User: A tryptophan sits exposed in a loop of this target, a broad, greasy surface that a binder could cover. The target is Glutaredoxin from Actinomycetes, and the binder is a nanobody whose residues are numbered straight along the chain shown.
Target sequence: MEPRVTFYSRQGCHLCDEARLVLEKVVGDDYTEVDIDADEELRERFTNEVPVTYVDGKQHDFWRVSEERLRAALARSPE
Starting nanobody: EVQLVESGGGLVQAGGSLRLSCVASGILVRYHQMAWYRQPPGNERDWVATIFEDYIKYADSVKGRFTVSRDNAKNTLYLQMNSLEPEDTATYYCWDHDTDIWGQGTLVTVSS

Predicted complex (target, then binder):
């Protein structure tokens, strides 16, 4: 089963580090982290946006992640 | 008890300007990710802008016309709206992303 949460990030990103702590608190390691610098298309799309968090394929949050809002989003069925 | 109170709305002619204020209590705006949303009459609430630390992001529809700022000493978030158009008519809400608390809103009406 693929994780419901996808997290776009980059190295050396203070906001990414803070958001990751919240993700780990809520879902442990049950998320996919995507390094935007590993792909030129991702870098172009996300360079001024990171971090960006998706839940079930929909953009959920950017920059910071709220534990309460993330838990509420995950309480909804994926379909 | 987090509270956000918007003010500064009113009636303005197209091409005019307004500055909205959002006074916060129970949080320090300096440390929170905060946003402006608006709800046009009979429509859903639309994102306008978000600010966190030195990062600011705007919806495409307001870029170049609206500016978000804050005054940490007054614990207040501002939305400067220039070159207003009738389509900007809406109730404007301040939102604190980190606590998920909304203000009660302030009405902006832009007449042609």
């Amino acid at each position: 089963m693929e994780p419901r949460v996808t997290f776009y990030s980059r190295q050396g990103c203070h906001l990414c580090d803070e958001a990751r702590l919240v993700l780990e608190k809520v879902v442990g390691d049950d998320y996919t982290e995507v390094d935007i610098d590993a792909d030129e298309e991702l870098r172009e799309r996300f360079t001024n946006e990171v971090p960006v968090t998706y839940v079930d394929g929909k953009q959920h949050d950017f920059w910071r992640v709220s534990e309460e809002r993330l838990r509420a989003a995950l309480a909804r069925s994926p379909e | 008890e987090v509270q956000l109170v918007e003010s500064g709305g009113g009636l303005v002619q197209a091409g005019g300007s307004l500055r909205l204020s959002c006074v916060a209590s129970g949080i320090l705006v300096r440390y929170h990710q905060m946003a402006w949303y608006r709800q046009p009459p009979g429509n859903e609430r639309d994102w306008v802008a978000t600010i966190f630390e030195d990062y600011i992001k705007y919806a495409d529809s307001v870029k170049g016309r609206f500016t978000v700022s804050r005054d940490n000493a007054k614990n207040t978030l501002y939305l400067q709206m220039n070159s207003l158009e009738p389509e900007d008519t809406a109730t404007y809400y301040c939102w604190d992303h980190d606590t998920d608390i909304w203000g009660q809103g302030t009405l902006v009406t832009v007449s042609s």
What surrounds that tryptophan, and how does the nanobody meet it?

Reply: It is W63 of the target. Beside it lie F62 and D61 on a strand, R64, V65 and S66 in the same loop, and L15, E49 and R69 on helices. So the site is a greasy center with charges around it.

In the nanobody, CDR2 covers the center: T50, F52, Y55 and K57 all pack against W63, and K57 also forms a salt bridge with E49. From CDR1, the Q33 side chain hydrogen-bonds to the backbone of F62 and R64, while Y31 reaches R64 through its own backbone. In CDR3, H97 hydrogen-bonds to D61 and R69, D98 pairs with R64, and W95 and D100 lie against R69. No measured binding stands behind any of this: structures and outcomes alike are computed.

User: Take Q33W and T50N together. Q33 is the CDR1 residue that bonds to the target's backbone, and T50 packs on F62 and W63. How does the variant compare with the starting design?

Reply: It comes out far behind in the prediction, so the starting design remains the incumbent. The model finds no placement it trusts for either new side chain, so there are no new contacts to read. Tryptophan is much bulkier than glutamine and lacks its amide, which may cost the bonds to F62 and R64. The two substitutions arrive together, though, so the blame can't be divided.

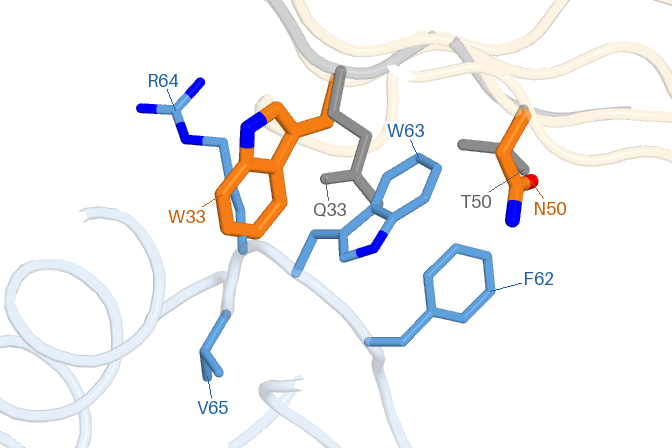
Q33W and T50N laid onto the earlier design's pose, near F62, W63, R64 and V65, with the old side chains gray, the new ones orange and the target's residues blue. The close-ups each come from a single predicted structure, whose polar contacts are dashed; a bond that most other predictions lack is treated as absent in the text.

User: Next, E53D with K57D, both in CDR2. E53 has no steady contact, but K57 holds E49 and packs on F62 and W63. What does reversing the charge at 57 do?

Reply: Predicted affinity stays about level, and the incumbent is kept. D53 still touches nothing steadily. D57 keeps its packing on W63 but loses F62, and its negative charge now sits close to the negative E49. That looks like a poor trade, so the contacts don't explain the level result. It does hint that the salt bridge from K57 is worth less than it appears.

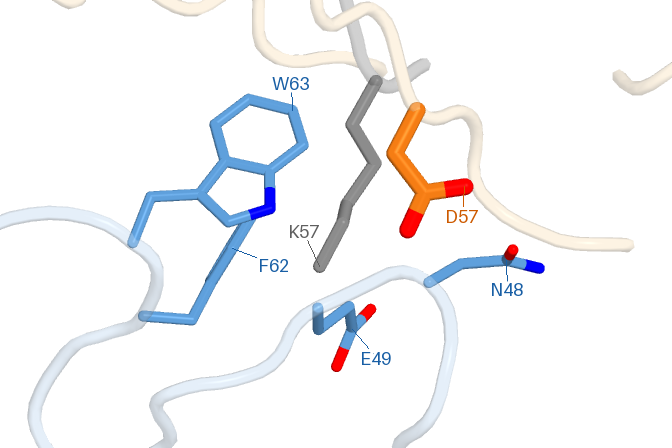
K57D beside N48, E49, F62 and W63 of the target.

User: Now CDR3, with H97D and T99R. H97 touches D61, R64, V65, S66 and R69, whereas T99 has no steady contact. Where does this variant land?

Reply: It is strongly disfavored by the calculation, and the incumbent stays. Neither D97 nor R99 settles into a reliable position. An aspartate at 97 would bring a negative charge toward D61, which is also negative, and that repulsion may be part of the problem. This pair alone can't show whether T99R adds to the harm.

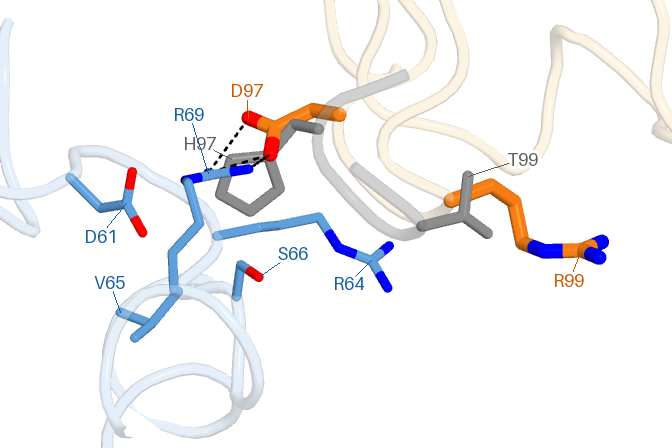
H97D and T99R near D61, R64, V65, S66 and R69 of the target.

User: What about F52K alone? F52 lies in CDR2 against L15, W63 and R64.

Reply: Predicted affinity falls steeply, and F52 is retained. The lysine has no dependable modelled position. A likely reason is that it swaps a greasy ring for a positive charge, next to greasy L15 and W63 and the positive R64.

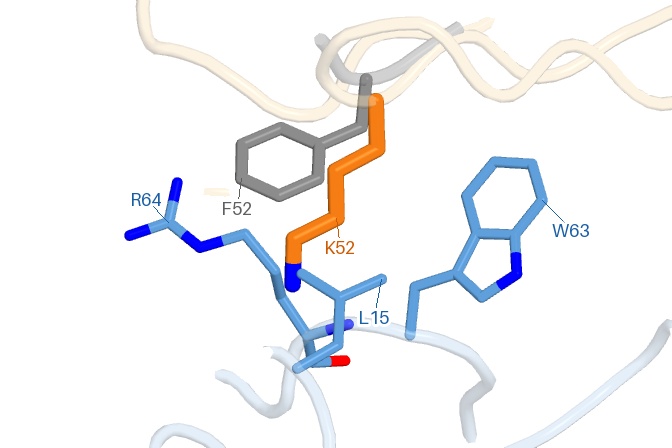
F52K laid onto the earlier design's pose, near L15, W63 and R64 of the target.

User: And T99S by itself, the mildest of changes at that CDR3 position?

Reply: It makes no real difference to predicted affinity, and the incumbent is unchanged. Threonine has no steady contact with the target here and neither does serine, so losing one methyl group probably matters little.

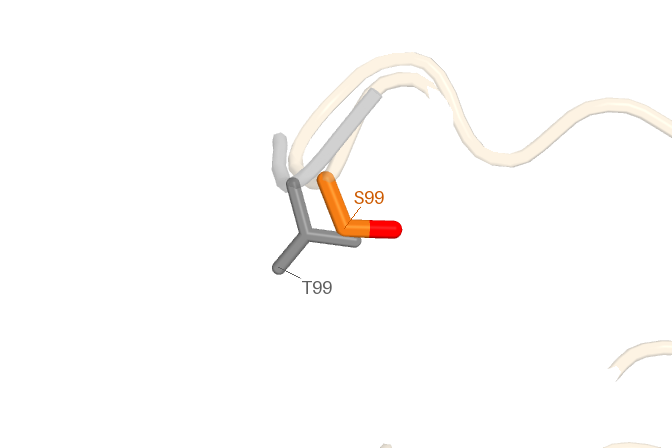
T99S in CDR3, with no target residue close enough to be drawn.

User: Consider Y31W plus F52V. Y31 bonds to R64 through its backbone, and F52 is the ring over L15 and W63. Can a smaller greasy residue stand in at 52?

Reply: The prediction puts this variant about even with the incumbent, which therefore stays. W31 keeps the backbone bond to R64. V52 still packs on W63 and R64 but no longer reaches L15. Elsewhere, E53 gains a hydrogen bond to H14 and a salt bridge with R64, though it also comes near the like-charged E18. Valine is smaller than phenylalanine but still greasy, which may be why it is tolerated where lysine is not.

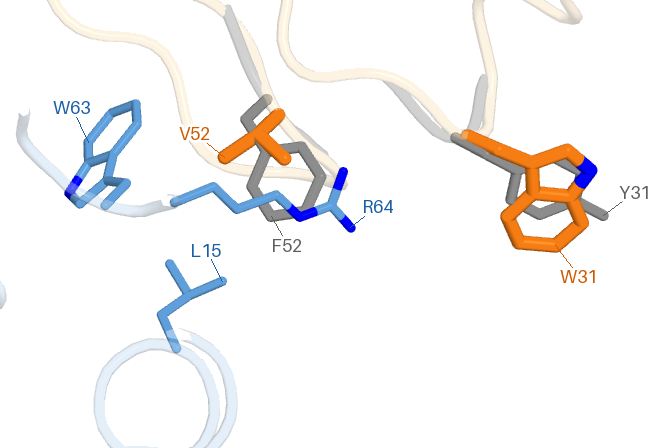
Y31W and F52V near L15, W63 and R64 of the target.

User: F52K again, now with I56Q. I56 is a CDR2 residue that only grazes W63. Does the company change anything?

Reply: This variant, too, lands far behind in the prediction, and the incumbent holds. Again the model offers no trustworthy position for the new side chains. F52K alone already brings a steep fall, so a charge at 52 is probably enough to account for this one. What I56Q does by itself stays unknown.

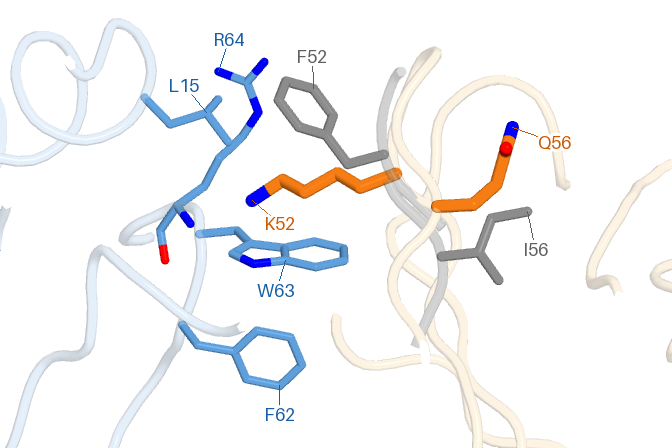
F52K and I56Q near L15, F62, W63 and R64 of the target.

User: H32D and E53Y together, then. H32 in CDR1 has only slight contact with R64, and E53 has no steady partner.

Reply: Predicted affinity drops heavily, and neither substitution is kept. Neither new side chain has a pose the model stands behind. The old contacts are too slight to explain so large a loss, and the pair doesn't show which change does the damage.

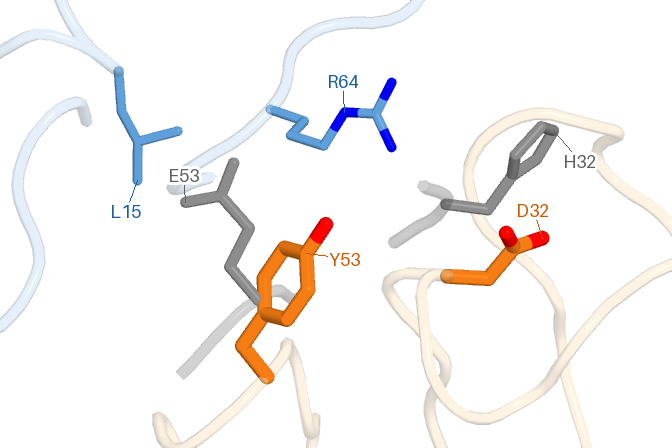
H32D and E53Y near L15 and R64 of the target.

User: Does H97D fare differently alone, with T99 left in place?

Reply: No, it is heavily disfavored by the calculation, and H97 stays in the incumbent. The aspartate again lacks a credible placement. This variant isolates the change: H97D is enough for a large predicted loss without T99R. Repulsion from D61 remains a reasonable inference.

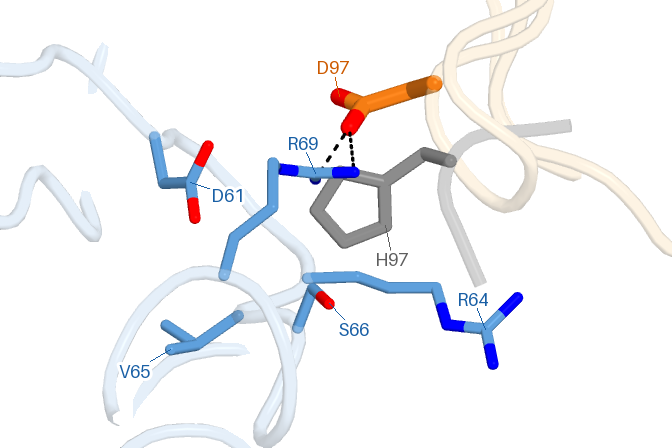
H97D near D61, R64, V65, S66 and R69 of the target.

User: And Y31W without any change at 52?

Reply: Predicted affinity barely moves, so Y31 is kept. Tryptophan makes the same contact as tyrosine, a hydrogen bond from the residue's backbone to R64. Since the side chain isn't what makes that bond, exchanging one large aromatic for another plausibly changes little.

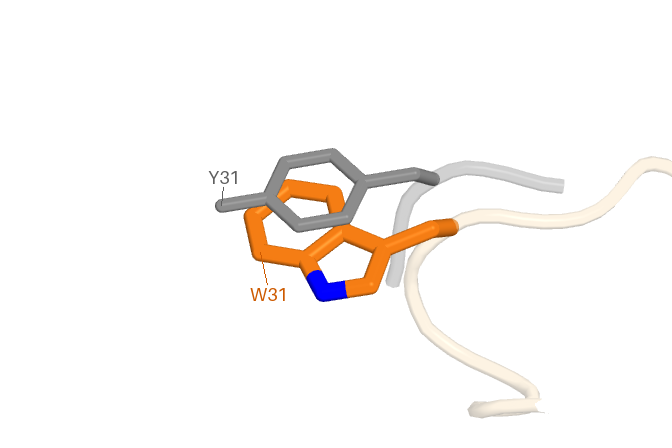
Y31W in CDR1, with no target residue close enough to be drawn.

User: Back to CDR2, with Y55R and I56T. Y55 packs on L15 and W63, next to I56 with its light touch on W63. What comes of it?

Reply: This variant comes out clearly ahead in the prediction and becomes the incumbent, so R55 and T56 are both carried forward. The listed contacts don't say why: R55 packs on L15 and W63 just as Y55 does, and T56 still only brushes W63. Both substitutions make the loop more polar, but neither can be credited alone.

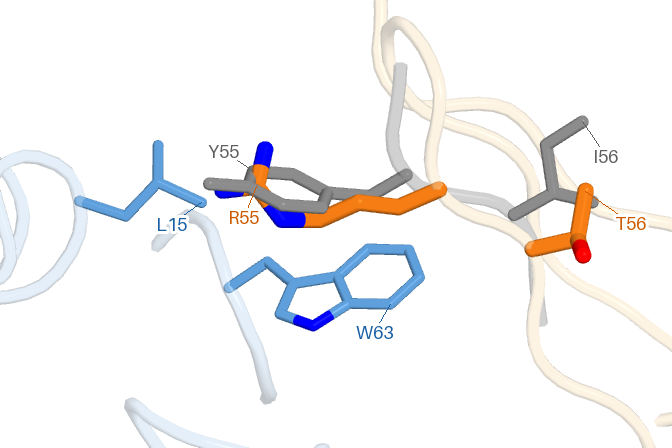
Y55R and I56T near L15 and W63 of the target.

User: On that new background, K57S. K57 still has its salt bridge with E49 and packs on E49, F62 and W63. What does giving up the charge do?

Reply: Predicted affinity rises plainly, and S57 joins R55 and T56 in the incumbent. The serine trades the salt bridge for a hydrogen bond to E49 and still packs on F62 and W63. One inference is that this spot suits a neutral polar side chain, which can satisfy E49 without bringing a full charge against the greasy surface.

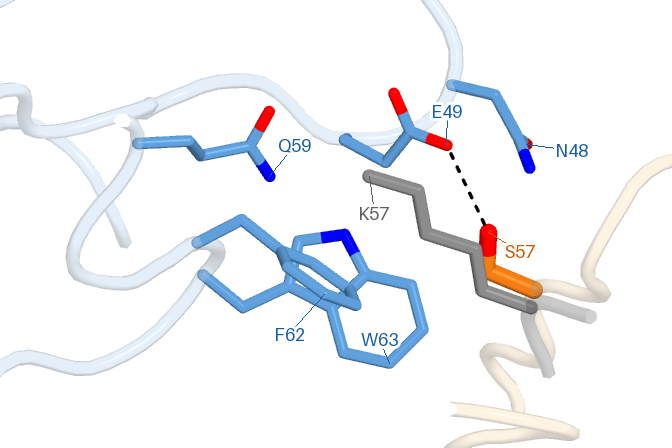
K57S near N48, E49, Q59, F62 and W63 of the target.

User: Now R55F, which puts an aromatic ring back at 55, this time without tyrosine's hydroxyl.

Reply: It falls far behind the incumbent in the prediction, so R55 remains. Phenylalanine packs on the same L15 and W63, so the contacts don't account for the loss. Arginine and the original tyrosine both carry a polar group that phenylalanine lacks, which may matter here, but that is a tentative reading.

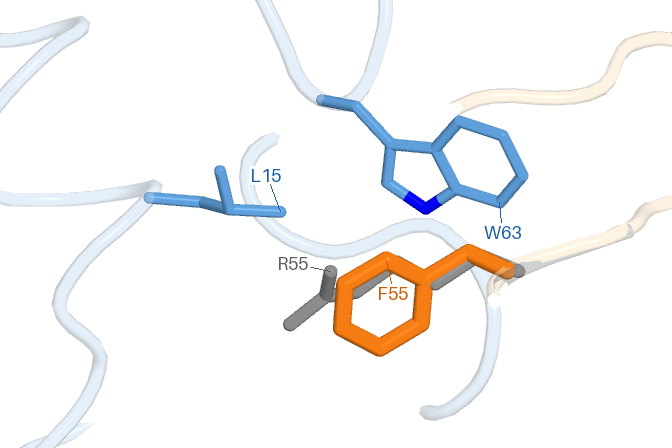
R55F near L15 and W63 of the target.

User: Q33E is nearly the same shape as the original, with a negative charge in place of the neutral amide. Is that close enough?

Reply: Not by this calculation, which disfavors it strongly; Q33 is retained. E33 still bonds to the backbone of R64 and packs on W63, but it loses the bond to the backbone of F62 and the packing on R64. The neutral amide seems to suit this stretch of backbone better than a charged acid does.

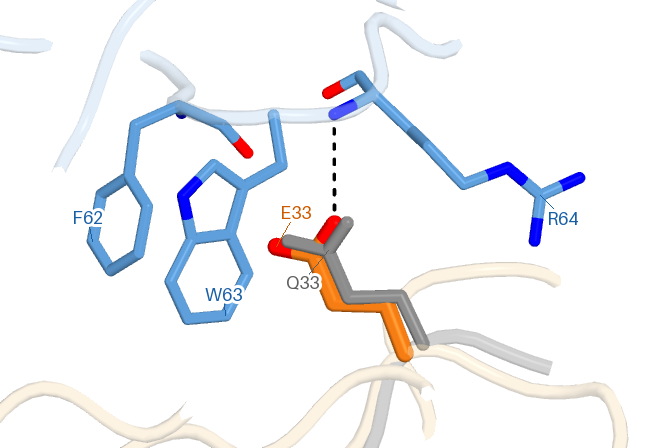
Q33E near F62, W63 and R64 of the target.

User: W95F, in CDR3, exchanges one aromatic for a smaller one. W95 packs on R69.

Reply: Predicted affinity decreases sharply, and W95 stays. F95 has only a faint touch on R69. H97 picks up packing and a backbone bond to R69, but Q33 loses its packing on R64, and D100 comes close to the like-charged E68. The smaller ring probably covers too little of R69.

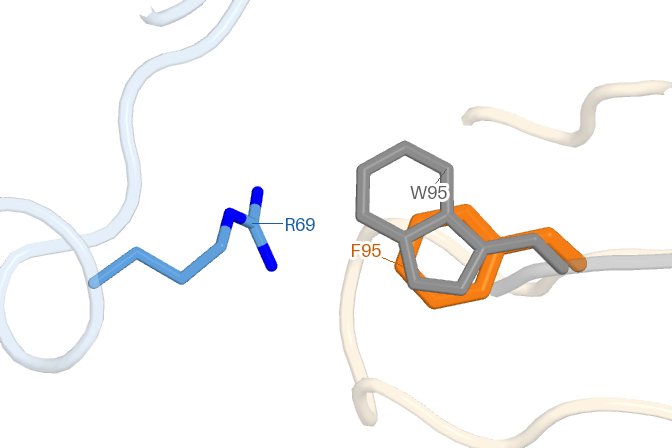
W95F near R69 of the target.

User: And F52Y with S57H? One adds a hydroxyl to the ring over W63, and the other puts a larger polar side chain beside E49.

Reply: The two designs come out about equal in the prediction, so the incumbent keeps F52 and S57. Y52 packs on L15, W63 and R64 as phenylalanine does. H57 keeps the hydrogen bond to E49 and the packing on F62 and W63, and adds packing on E49. Each replacement preserves the character of the old side chain, which fits the level result.

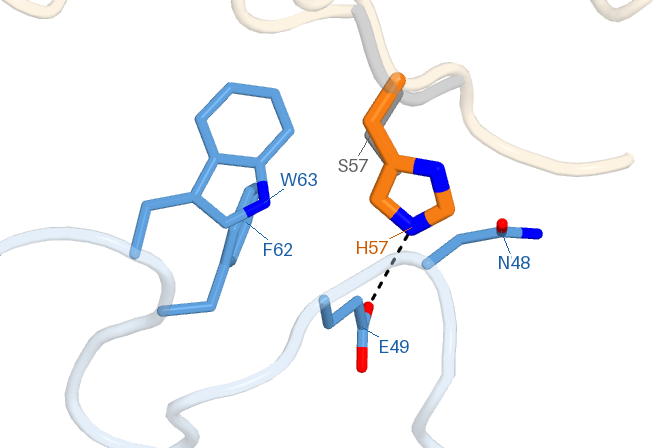
S57H near N48, E49, F62 and W63 of the target.

User: Which design stands as the overall best, and how far is it from the start?

Reply: It is the starting nanobody with Y55R, I56T and K57S, and its predicted affinity is far higher than the start's. The modelled interface is a confident one.
Best design: EVQLVESGGGLVQAGGSLRLSCVASGILVRYHQMAWYRQPPGNERDWVATIFEDRTSYADSVKGRFTVSRDNAKNTLYLQMNSLEPEDTATYYCWDHDTDIWGQGTLVTVSS

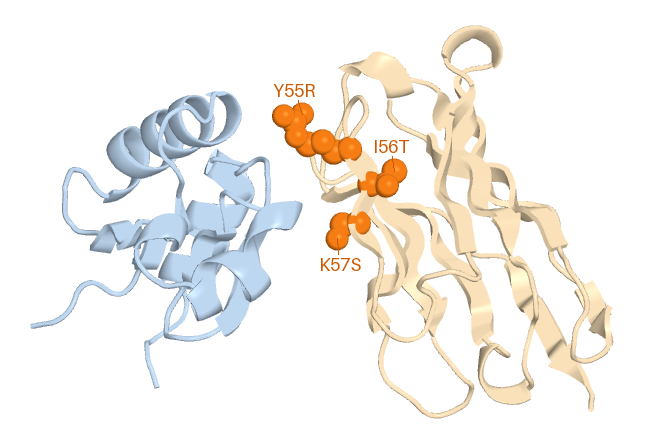
The whole final complex, target pale blue and nanobody pale orange, with the changed side chains R55, T56 and S57 as orange spheres.

User: So what does this target want from a binder?

Reply: The predictions favor a greasy, mostly neutral cover over W63, with polar groups placed at its edges. At 52, keep a greasy side chain: phenylalanine serves, valine and tyrosine hold level in paired variants, and lysine fails both times. At 55, arginine does well alongside T56, tyrosine is workable, and phenylalanine is best avoided. At 57, a neutral polar residue such as serine suits E49, with histidine level when paired with F52Y.

Around that center, the predictions favor glutamine at 33, for the backbone of F62 and R64, and disfavor glutamate there. Tryptophan at 33 is doubtful, as it is seen only with T50N. They favor the full width of tryptophan at 95 against R69, and histidine rather than aspartate at 97, close to D61. D98 keeps its salt bridge with R64 throughout the best design, though no variant tests it.

Position 31 accepts tyrosine or tryptophan, and 99 accepts threonine or serine, so neither offers much to gain from those swaps. H32D with E53Y is a pair to avoid, with the cause unresolved. The broader lesson is that a contact count can mislead: R55F keeps its neighbors and falls, while K57S gives up a salt bridge and rises.